A tryptophan flanked by glutamates marks one end of the binding site on this target, a UPF0149 family protein from Gammaproteobacteria. The site is mostly helical and rich in acidic side chains, with a tyrosine and several aliphatic residues among them. The binder is a nanobody of 124 residues.

Target sequence: MNDLATVDIDDLERMLKDAGTAFEAAEAHGAFCGRACLTGVAAIRDWQQELMAESDDANVLAHECNRALETLAADTLLKLDAGDMRFALLLPGDDELLQLRTAALADWCHGFMHGLVSAGGADQGAPADVLDFPDGSEILDDFSEITKAGASSDEGEESEWAYVELVEYVRVSVQLIYDETATLRVLPDASALEH

Starting nanobody: QVQLVESGGGLVQAGGSLKVSCAASGRAVLLYRFAWFRQAPGKEREFVSGIGLSGSTEYADSVKGRFTISRDNTKNTVSLQMDSLKPEDTAVYYCAAFRPPLIPLSIEENYQYWGQGTQVTVSS

Co-folded model of the target and the binder:
Amino acid sequence: MNDLATVDIDDLERMLKDAGTAFEAAEAHGAFCGRACLTGVAAIRDWQQELMAESDDANVLAHECNRALETLAADTLLKLDAGDMRFALLLPGDDELLQLRTAALADWCHGFMHGLVSAGGADQGAPADVLDFPDGSEILDDFSEITKAGASSDEGEESEWAYVELVEYVRVSVQLIYDETATLRVLPDASALEH
Amino acid sequence: QVQLVESGGGLVQAGGSLKVSCAASGRAVLLYRFAWFRQAPGKEREFVSGIGLSGSTEYADSVKGRFTISRDNTKNTVSLQMDSLKPEDTAVYYCAAFRPPLIPLSIEENYQYWGQGTQVTVSS
């Protein structure tokens, strides 16, 4: 990672636990990315409020966590806005067990879907209309399948290959969604307009 | 939605080399995995080589070590370099694409889009 500032996943896991949050780092990052597709920089505040909703307000360690979250969010937005495919998922390192990495990827995708729905709100118009571009609904179906497959017990070289391909699929898909939703971030959510 | 156009086929002597290319166009082509299949007269179409999103590759045993697949995401092209060609490599070569992430590259039934094919003929 040779960009502005980076957040180590193990450090973020510790900070989230110390702050008393229910989210693990991979899922938290996915949730930010899902929100960010619809609301961009405005996603940061809503995301932090959701992550900290069940933490003790007097927990001073929440300040350290929030600074790390802000760093992660800023780095993520910088890369998504650049569109040069430097965007990366926050996942356990390649030296971790495959089943841990696969579960984290499933958690990441679950977070992304949750973030997308959360930022879409309860306005008129379905969130599915927000992704009305050629591959949008198929991508979301694929993410749902990845979430369901998170408890895989498969191992071996084919499983490592499949994991690497799946991470790349998710990464490219998220960049594509972010690019296709750019007009929603400049204007209020179309389903929220009351004019 | 995805269109595939092969080129580069032709006649070549046994032991020679040839490169076939596939130009892919359409929406979200970066999400697609690609493969080459071939069909000789009177035979079923068979997998030759595939390439995934990460650049990982798969080869049929009959071409391993002689053929090299590559993709260029800036030009949206997939190429198959064929070296040490044999008469039994004579076939129509088809480029194919599919998107689902968890499916092996070698399963023909998963491919959604196909080119028209390009003839490769290897003479004795």
């Amino acid at each position: 990672m040779n960009d502005l500032a980076t957040v180590d996943i193990d450090d973020l896991e510790r900070m989230l636990k110390d702050a008393g949050t229910a989210f693990e780092a991979a899922e938290a990052h996915g949730a930010f990315c899902g929100r960010a597709c619809l609301t961009g920089v405005a996603a940061i505040r809503d995301w932090q409020q959701e992550l900290m909703a069940e933490s003790d307000d007097a927990n001073v360690l929440a300040h350290e966590c929030n600074r790390a979250l802000e760093t992660l969010a800023a780095d993520t937005l910088l890369k998504l806005d650049a569109g040069d495919m430097r965007f990366a998922l926050l996942l356990p390192g390649d030296d971790e067990l495959l089943q841990l990495r696969t579960a984290a990827l499933a958690d990441w995708c679950h977070g992304f879907m949750h973030g997308l729905v959360s930022a879409g709100g309860a306005d008129q118009g379905a969130p599915a209309d927000v992704l009305d571009f050629p591959d949008g609904s198929e991508i979301l179906d694929d993410f749902s399948e990845i979430t369901k497959a998170g408890a895989s017990s498969d191992e071996g070289e084919e499983s490592e290959w499949a994991y690497v391909e799946l991470v790349e699929y998710v990464r490219v898909s998220v960049q594509l969604i972010y690019d296709e939703t750019a007009t929603l971030r400049v204007l209020p959510d179309a389903s929220a307009l009351e004019h | 939605q995805v269109q595939l156009v092969e080129s580069g086929g032709g006649l070549v002597q046994a032991g020679g080399s040839l490169k076939v290319s596939c130009a892919a166009s359409g929406r979200a082509v970066l999400l697609y995995r690609f493969a080459w299949f071939r069909q000789a007269p009177g035979k079923e179409r068979e997998f030759v080589s595939g390439i995934g999103l990460s650049g990982s590759t798969e080869y049929a045993d009959s071409v391993k070590g002689r053929f090299t697949i590559s993709r260029d995401n800036t030009k949206n092209t997939v190429s198959l370099q064929m070296d040490s060609l044999k008469p039994e490599d004579t076939a129509v070569y088809y480029c194919a694409a599919f998107r689902p992430p968890l499916i092996p590259l070698s399963i023909e039934e998963n491919y959604q889009y196909w080119g028209q094919g390009t003839q490769v003929t290897v003479s004795s």

All structures and binding effects here are model predictions, and experiments might show otherwise. Numbering runs sequentially along each chain rather than by an antibody scheme, and every residue named with a number above 130 belongs to the target.

At the outset, the nanobody's CDR1 lays Leu31 against the target's Ile139, Tyr169, Val172 and Ser173. CDR2 gathers around Glu165, and CDR3 reaches Glu138, Asp142, Leu166 and Tyr169. Each mutant is built on the current lead, initially this starting design, and compared with it.

The first mutant changes serine 56 to aspartate in CDR2 and leucine 102 to phenylalanine in CDR3. Predicted binding to the target is preserved. Ser56 rests on the target's Trp161 and hydrogen bonds to Glu165, whereas Asp56 hydrogen bonds to the tryptophan and brings a like charge close to the glutamate. Phe102 meets Leu166 just as the leucine does, and the nanobody's Arg27 gains a salt bridge to Glu180. Gains and costs may cancel, and the starting design remains the current lead.

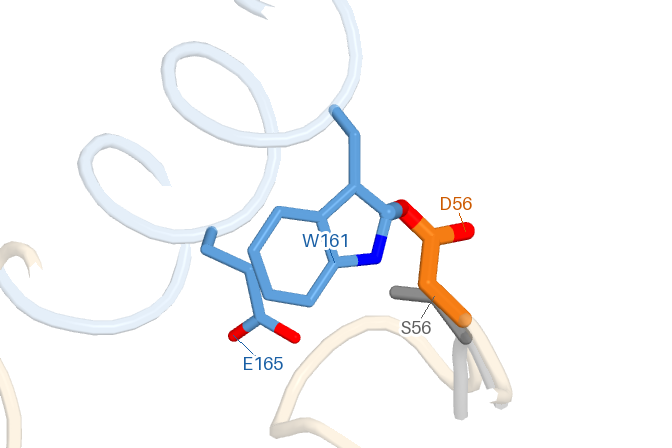
Serine 56 to aspartate beside Trp161 and Glu165, with the old side chain in gray, the new one in orange and target residues in blue. The close-ups each come from a single predicted structure, whose polar contacts are dashed; the text counts only contacts that most of the models share.

With glycine 52 to arginine and leucine 53 to arginine, both in CDR2, predicted affinity goes down sharply. Gly52 only grazes the target's Glu165, while Leu53 bonds to it through the backbone and lies against Glu168 and Tyr169. The mutant cannot be placed reliably on the target. Arginines might seem suited to an acidic surface, but two long side chains may not fit here.

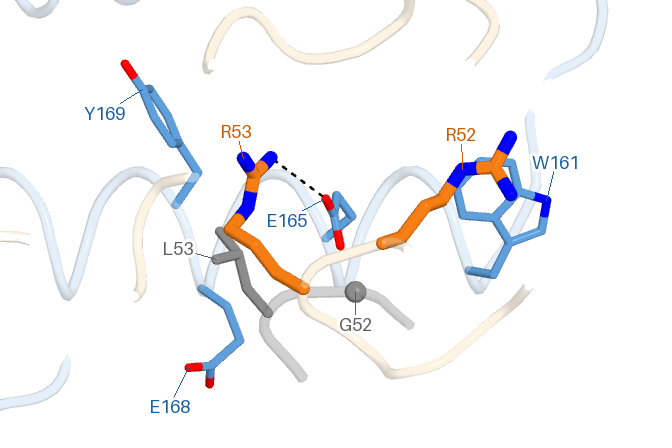
Glycine 52 to arginine and leucine 53 to arginine, with the target's Trp161, Glu165, Glu168 and Tyr169.

After arginine 99 to asparagine in CDR3, modelled binding deteriorates severely. Arg99 forms salt bridges with the target's Glu138 and Asp142 and a hydrogen bond with Tyr169. Asparagine is shorter and neutral, so it cannot supply those charge pairs, which plausibly explains why no dependable binding arrangement emerges.

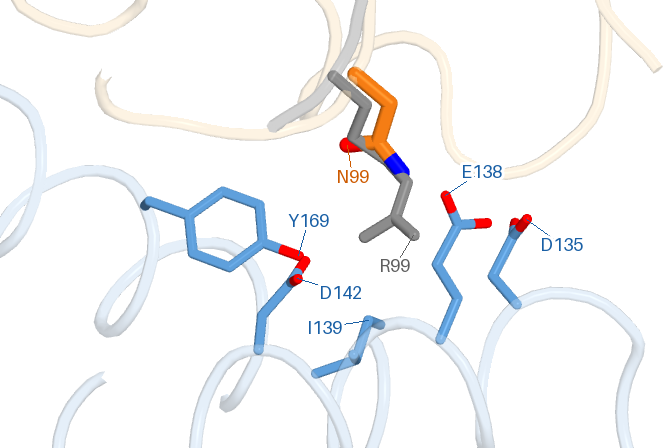
Arginine 99 to asparagine, with the target's Glu138, Asp142 and Tyr169.

The next mutant combines arginine 33 to tyrosine in CDR1 with arginine 99 to valine. It is predicted to bind far more weakly than the current lead. Arg33 only brushes the target's Glu165, but valine cannot reproduce the salt bridges of Arg99, and the placement is again uncertain. Lost positive charge is a likely cause, though the two replacements cannot be judged separately.

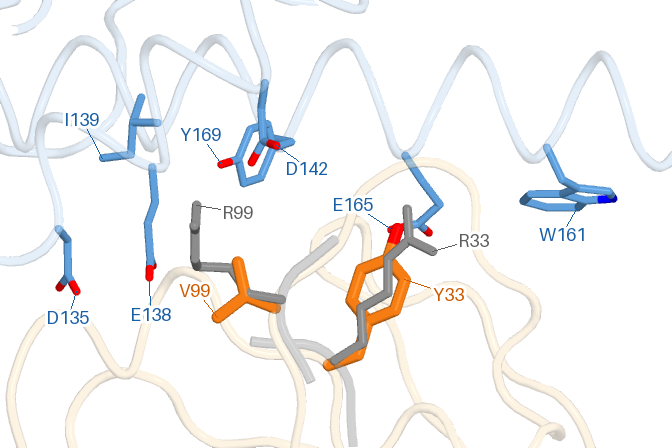
Arginine 33 to tyrosine and arginine 99 to valine, with the target's Glu138, Asp142, Glu165 and Tyr169.

For leucine 30 to proline in CDR1, the computed verdict is improved binding. Both side chains make only glancing contact with the target's Val172, and the differences appear nearby. Arg27 leaves Pro134 to lie against Glu180 and form a salt bridge, while Leu31 adds a contact with Leu176. Proline restricts the backbone, so it may hold the loop in a shape that suits its neighbors. This mutant becomes the current lead.

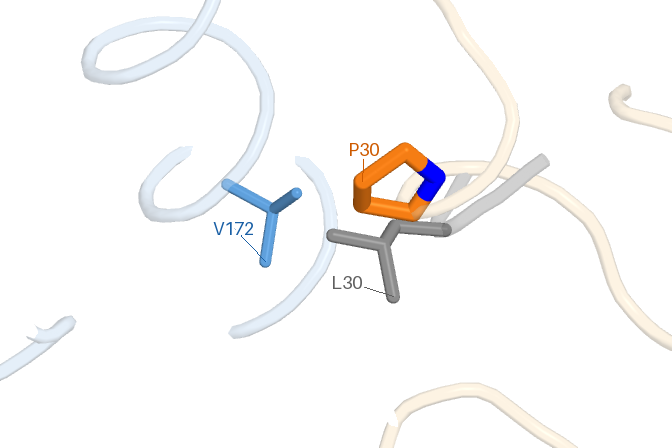
Leucine 30 to proline, beside the target's Val172.

Under arginine 99 to lysine, predicted binding is impaired. Lysine keeps the salt bridge to the target's Glu138 and adds one to Asp135, but gives up Asp142 and the hydrogen bond to Tyr169. The nanobody's Leu102 also loses touch with Leu166, and Arg27 shifts toward Pro134. In this setting, a single amino group seems an incomplete substitute for arginine's broad guanidinium.

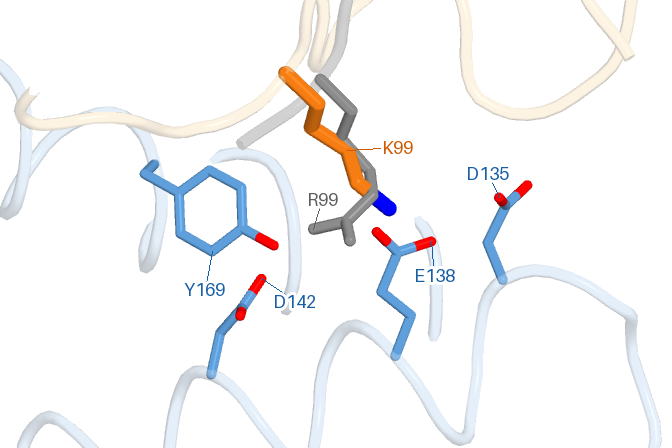
Arginine 99 to lysine, with the target's Asp135, Glu138, Asp142 and Tyr169.

Predicted affinity for the CDR1 mutant arginine 27 to isoleucine goes down. Arg27 pairs with the target's Glu180, whereas the shorter, uncharged isoleucine finds no lasting partner. This suggests that the salt bridge at the edge of the site is worth having.

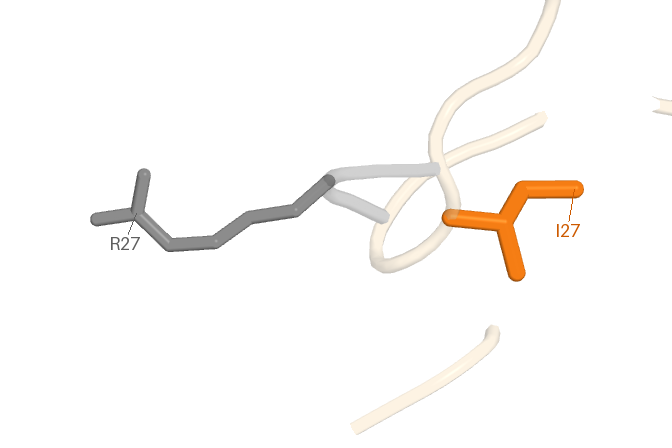
Arginine 27 to isoleucine, with the old binder laid onto the new pose and no target residue near enough to be drawn.

After tyrosine 32 to threonine in CDR1 and arginine 99 to glycine, modelled binding deteriorates. Thr32 meets the target's Tyr169, where Tyr32 only skims Asp135, but Gly99 forfeits the salt bridges to Glu138 and Asp142. The nanobody shifts on the target: Arg27 trades Glu180 for Asp135 and Leu176, Val29 reaches Val172, and Ala28 leaves Asp135. The new contacts apparently do not repay the losses.

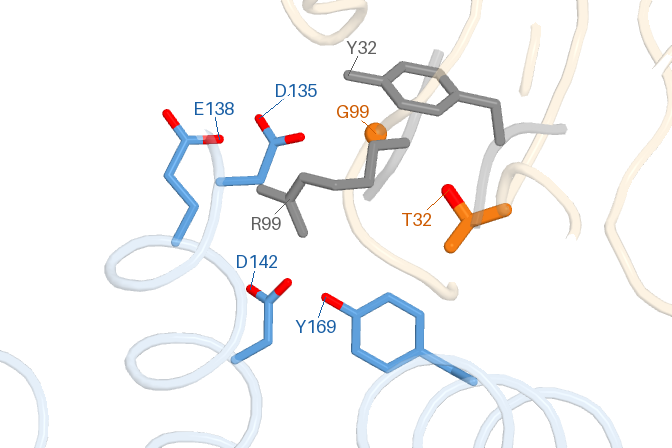
Tyrosine 32 to threonine and arginine 99 to glycine, with the target's Asp135, Glu138, Asp142 and Tyr169.

A mutant carrying serine 54 to tyrosine in CDR2 is expected to bind more weakly than the current lead. Ser54 hydrogen bonds to the target's Glu165 through both backbone and side chain. Tyrosine loses both bonds and leans on Val164 and Glu168 instead. Its hydroxyl sits at the far end of a ring, presumably too distant to do serine's job.

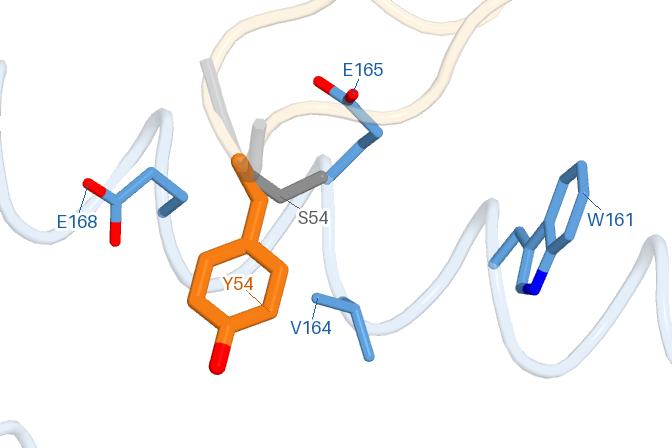
Serine 54 to tyrosine, with the target's Val164, Glu165 and Glu168.

For serine 56 to arginine, the computed verdict is steady binding. Arginine keeps serine's contact with the target's Trp161 and adds a salt bridge to Glu158. An exposed charge pair competes with water, which may be why this one brings no clear benefit. The current lead keeps Ser56.

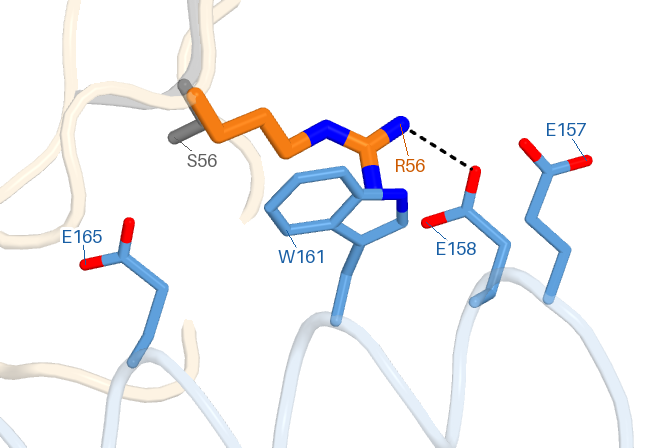
Serine 56 to arginine, with the target's Glu158, Trp161 and Glu165.

Under leucine 53 to asparagine, predicted binding is severely impaired. The backbone hydrogen bond to the target's Glu165 survives, but the contacts with Glu168 and Tyr169 disappear, and Arg27 sits less closely against Glu180. Asparagine is near leucine in size, so the result points to a need for nonpolar surface against the tyrosine ring and the glutamate's carbon chain.

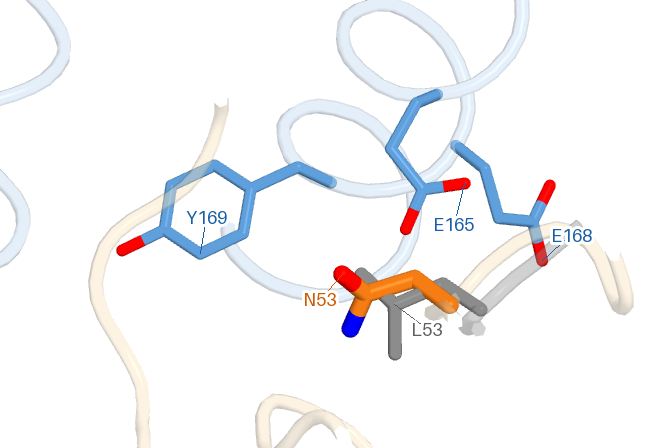
Leucine 53 to asparagine, with the target's Glu165, Glu168 and Tyr169.

With arginine 33 to glutamine and serine 56 to isoleucine, predicted affinity goes up. Arg33 forms a salt bridge with the target's Glu165 in the current lead, and glutamine keeps only a faint contact. Ile56 rests on Trp161 as serine does, but offers the ring more hydrophobic surface. In CDR3, Pro100 gains Tyr169 while Pro101 loses Leu166. Better cover for the tryptophan could explain the gain, although neither replacement is tested alone. Both are carried forward in the current lead.

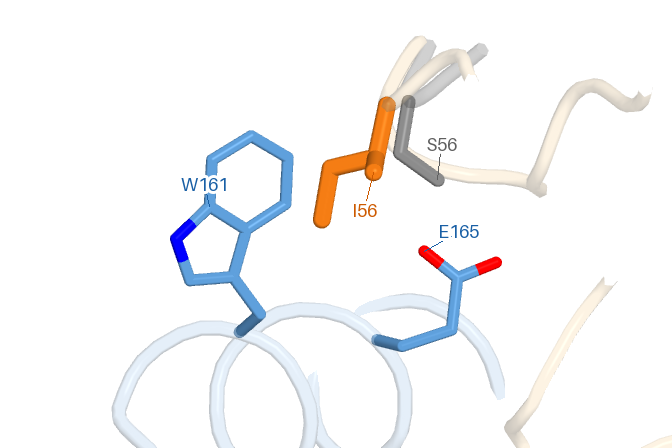
Serine 56 to isoleucine, with the target's Trp161 and Glu165.

After alanine 28 to glycine in CDR1 and isoleucine 56 to glutamine, modelled binding deteriorates. Without its methyl group, residue 28 goes from resting on the target's Asp135 to merely brushing it and Leu176. Gln56 stays on Trp161 and even adds a hydrogen bond. The lost methyl, a looser loop or the change at 56 could each be responsible.

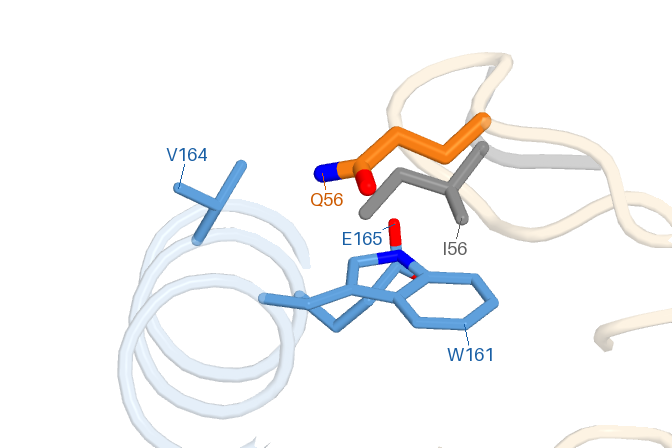
Isoleucine 56 to glutamine, with the target's Trp161, Val164 and Glu165.

Another mutant pairs alanine 28 to lysine with leucine 53 to arginine. It is predicted to bind far more weakly than the current lead. Lys28 gains salt bridges to the target's Asp135 and Glu138. Arg53 keeps the backbone bond, pairs with Glu168 and touches Val172, but loses Tyr169 and comes close to the like-charged Arg171. That loss and repulsion may outweigh all the new charge pairs.

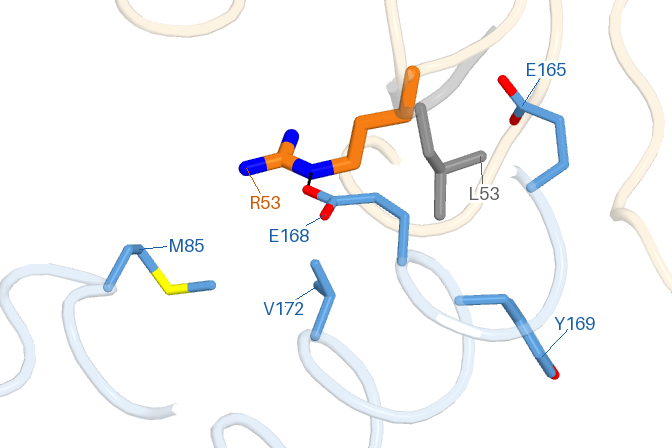
Leucine 53 to arginine, with the target's Glu165, Glu168, Tyr169 and Val172.

For serine 54 to phenylalanine, the computed verdict is much worse binding. Ser54 makes its hydrogen bonds to the target's Glu165 and also touches Glu168, whereas the mutant has no trustworthy placement. Together with the tyrosine result, this suggests that a bulky ring cannot stand in for a small hydrogen bond donor here.

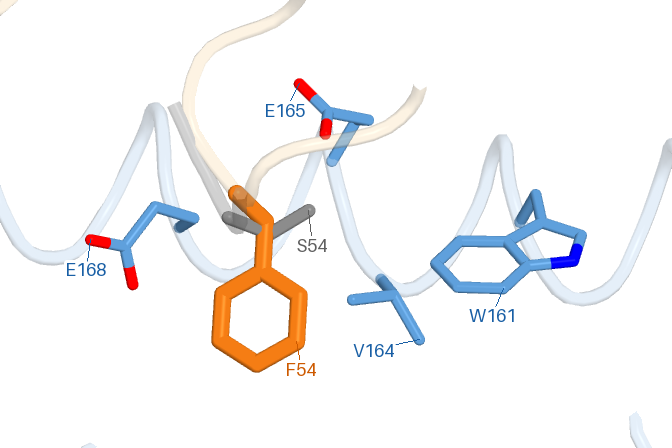
Serine 54 to phenylalanine, with the target's Val164, Glu165 and Glu168.

Under alanine 28 to serine and leucine 53 to tyrosine, predicted binding is severely impaired. Ser28 adds a hydrogen bond to the target's Asp135, Tyr53 keeps all of leucine's partners, and Pro101 regains Leu166. These contacts do not explain the drop. A poor fit of the larger ring is possible, but this pair cannot establish it.

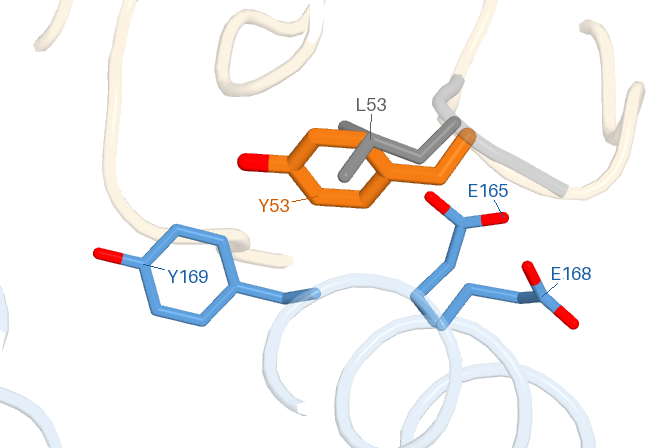
Leucine 53 to tyrosine, with the target's Glu165, Glu168 and Tyr169.

With leucine 53 to alanine and isoleucine 56 to methionine, predicted affinity goes down steeply. Methionine maintains the contact with the target's Trp161. Alanine retains the backbone bond to Glu165 but no longer reaches Glu168 or Tyr169. The same loss accompanies asparagine at 53, making this position the likelier cause.

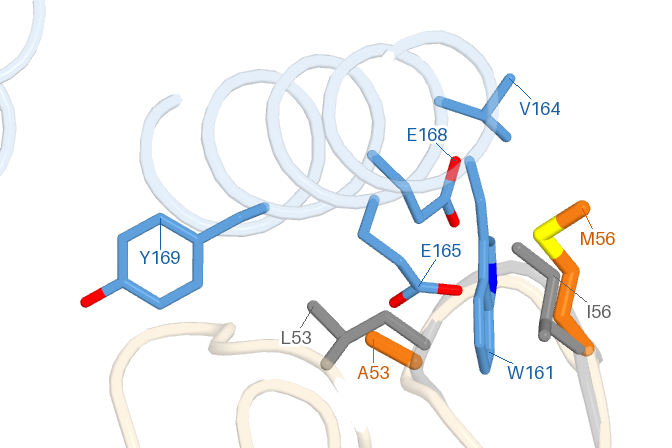
Leucine 53 to alanine and isoleucine 56 to methionine, with the target's Trp161, Glu165, Glu168 and Tyr169.

After isoleucine 56 to glutamate and arginine 99 to lysine, modelled binding improves. Glu56 stays against the target's Trp161, the nanobody's Glu58 and Leu105 join it there, and Pro101 recovers Leu166. Lys99 keeps the Glu138 salt bridge and contact with Tyr169, but drops the Asp142 bridge and the hydrogen bond to the tyrosine. Since lysine alone is unfavorable in an earlier lead, its effect may depend on its surroundings, or the wider contact with Trp161 may compensate for it. Both replacements enter the current lead.

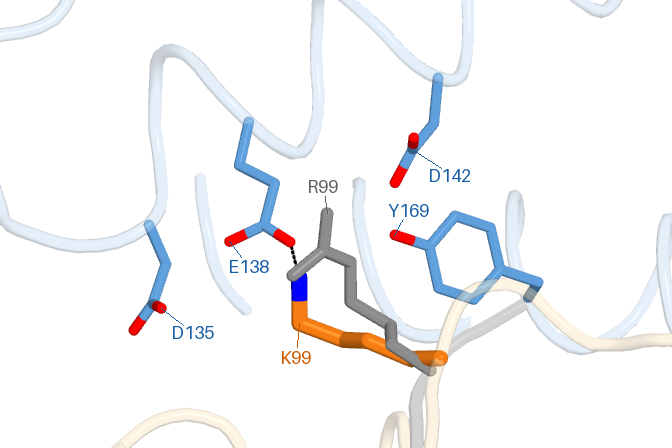
Arginine 99 to lysine, with the target's Asp135, Glu138, Asp142 and Tyr169.

This mutant is the best design overall. It carries Pro30, Gln33, Glu56 and Lys99, and is predicted to bind far better than the starting nanobody. In its confidently modelled interface, Gln33 hydrogen bonds to the target's Glu165, and Ile103 lies across Glu158, Trp161, Ala162 and Glu165.

Final nanobody: QVQLVESGGGLVQAGGSLKVSCAASGRAVPLYQFAWFRQAPGKEREFVSGIGLSGETEYADSVKGRFTISRDNTKNTVSLQMDSLKPEDTAVYYCAAFKPPLIPLSIEENYQYWGQGTQVTVSS

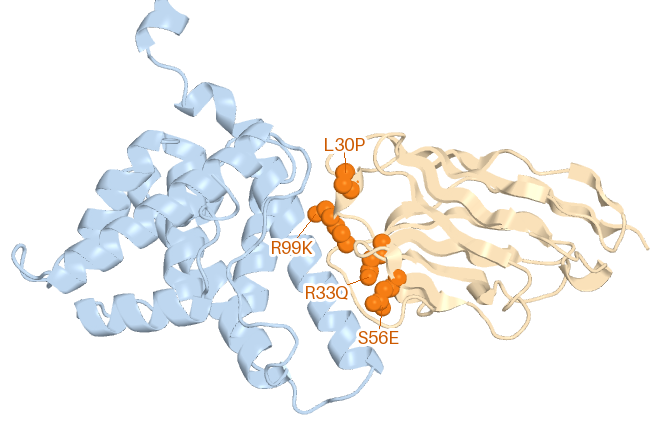
The whole final complex, with the target in pale blue, the nanobody in pale orange and the side chains that differ from the start as orange spheres.

For this target, the predictions favor nonpolar cover around Tyr169, supported by a few well-placed polar groups. The nanobody's Leu31, Leu53, Pro100 and Pro101 supply that cover, and every mutant that replaces Leu53 fares much worse. Position 54 favors a small serine bonded to the target's Glu165. Position 99 favors a long, positive side chain reaching Glu138, with the choice of arginine or lysine depending on context. In CDR1, the predictions favor proline at 30 and an arginine at 27 that can meet Glu180. Position 56 accepts varied chemistry while staying in contact with Trp161.

The predictions argue against aromatic rings at 54, neutral residues at 99, and polar or shortened side chains at 53. They also discourage adding positive charge simply because the target is acidic, since extra salt bridges bring no clear predicted gain at 56 and do not rescue the mutant with lysine at 28 and arginine at 53.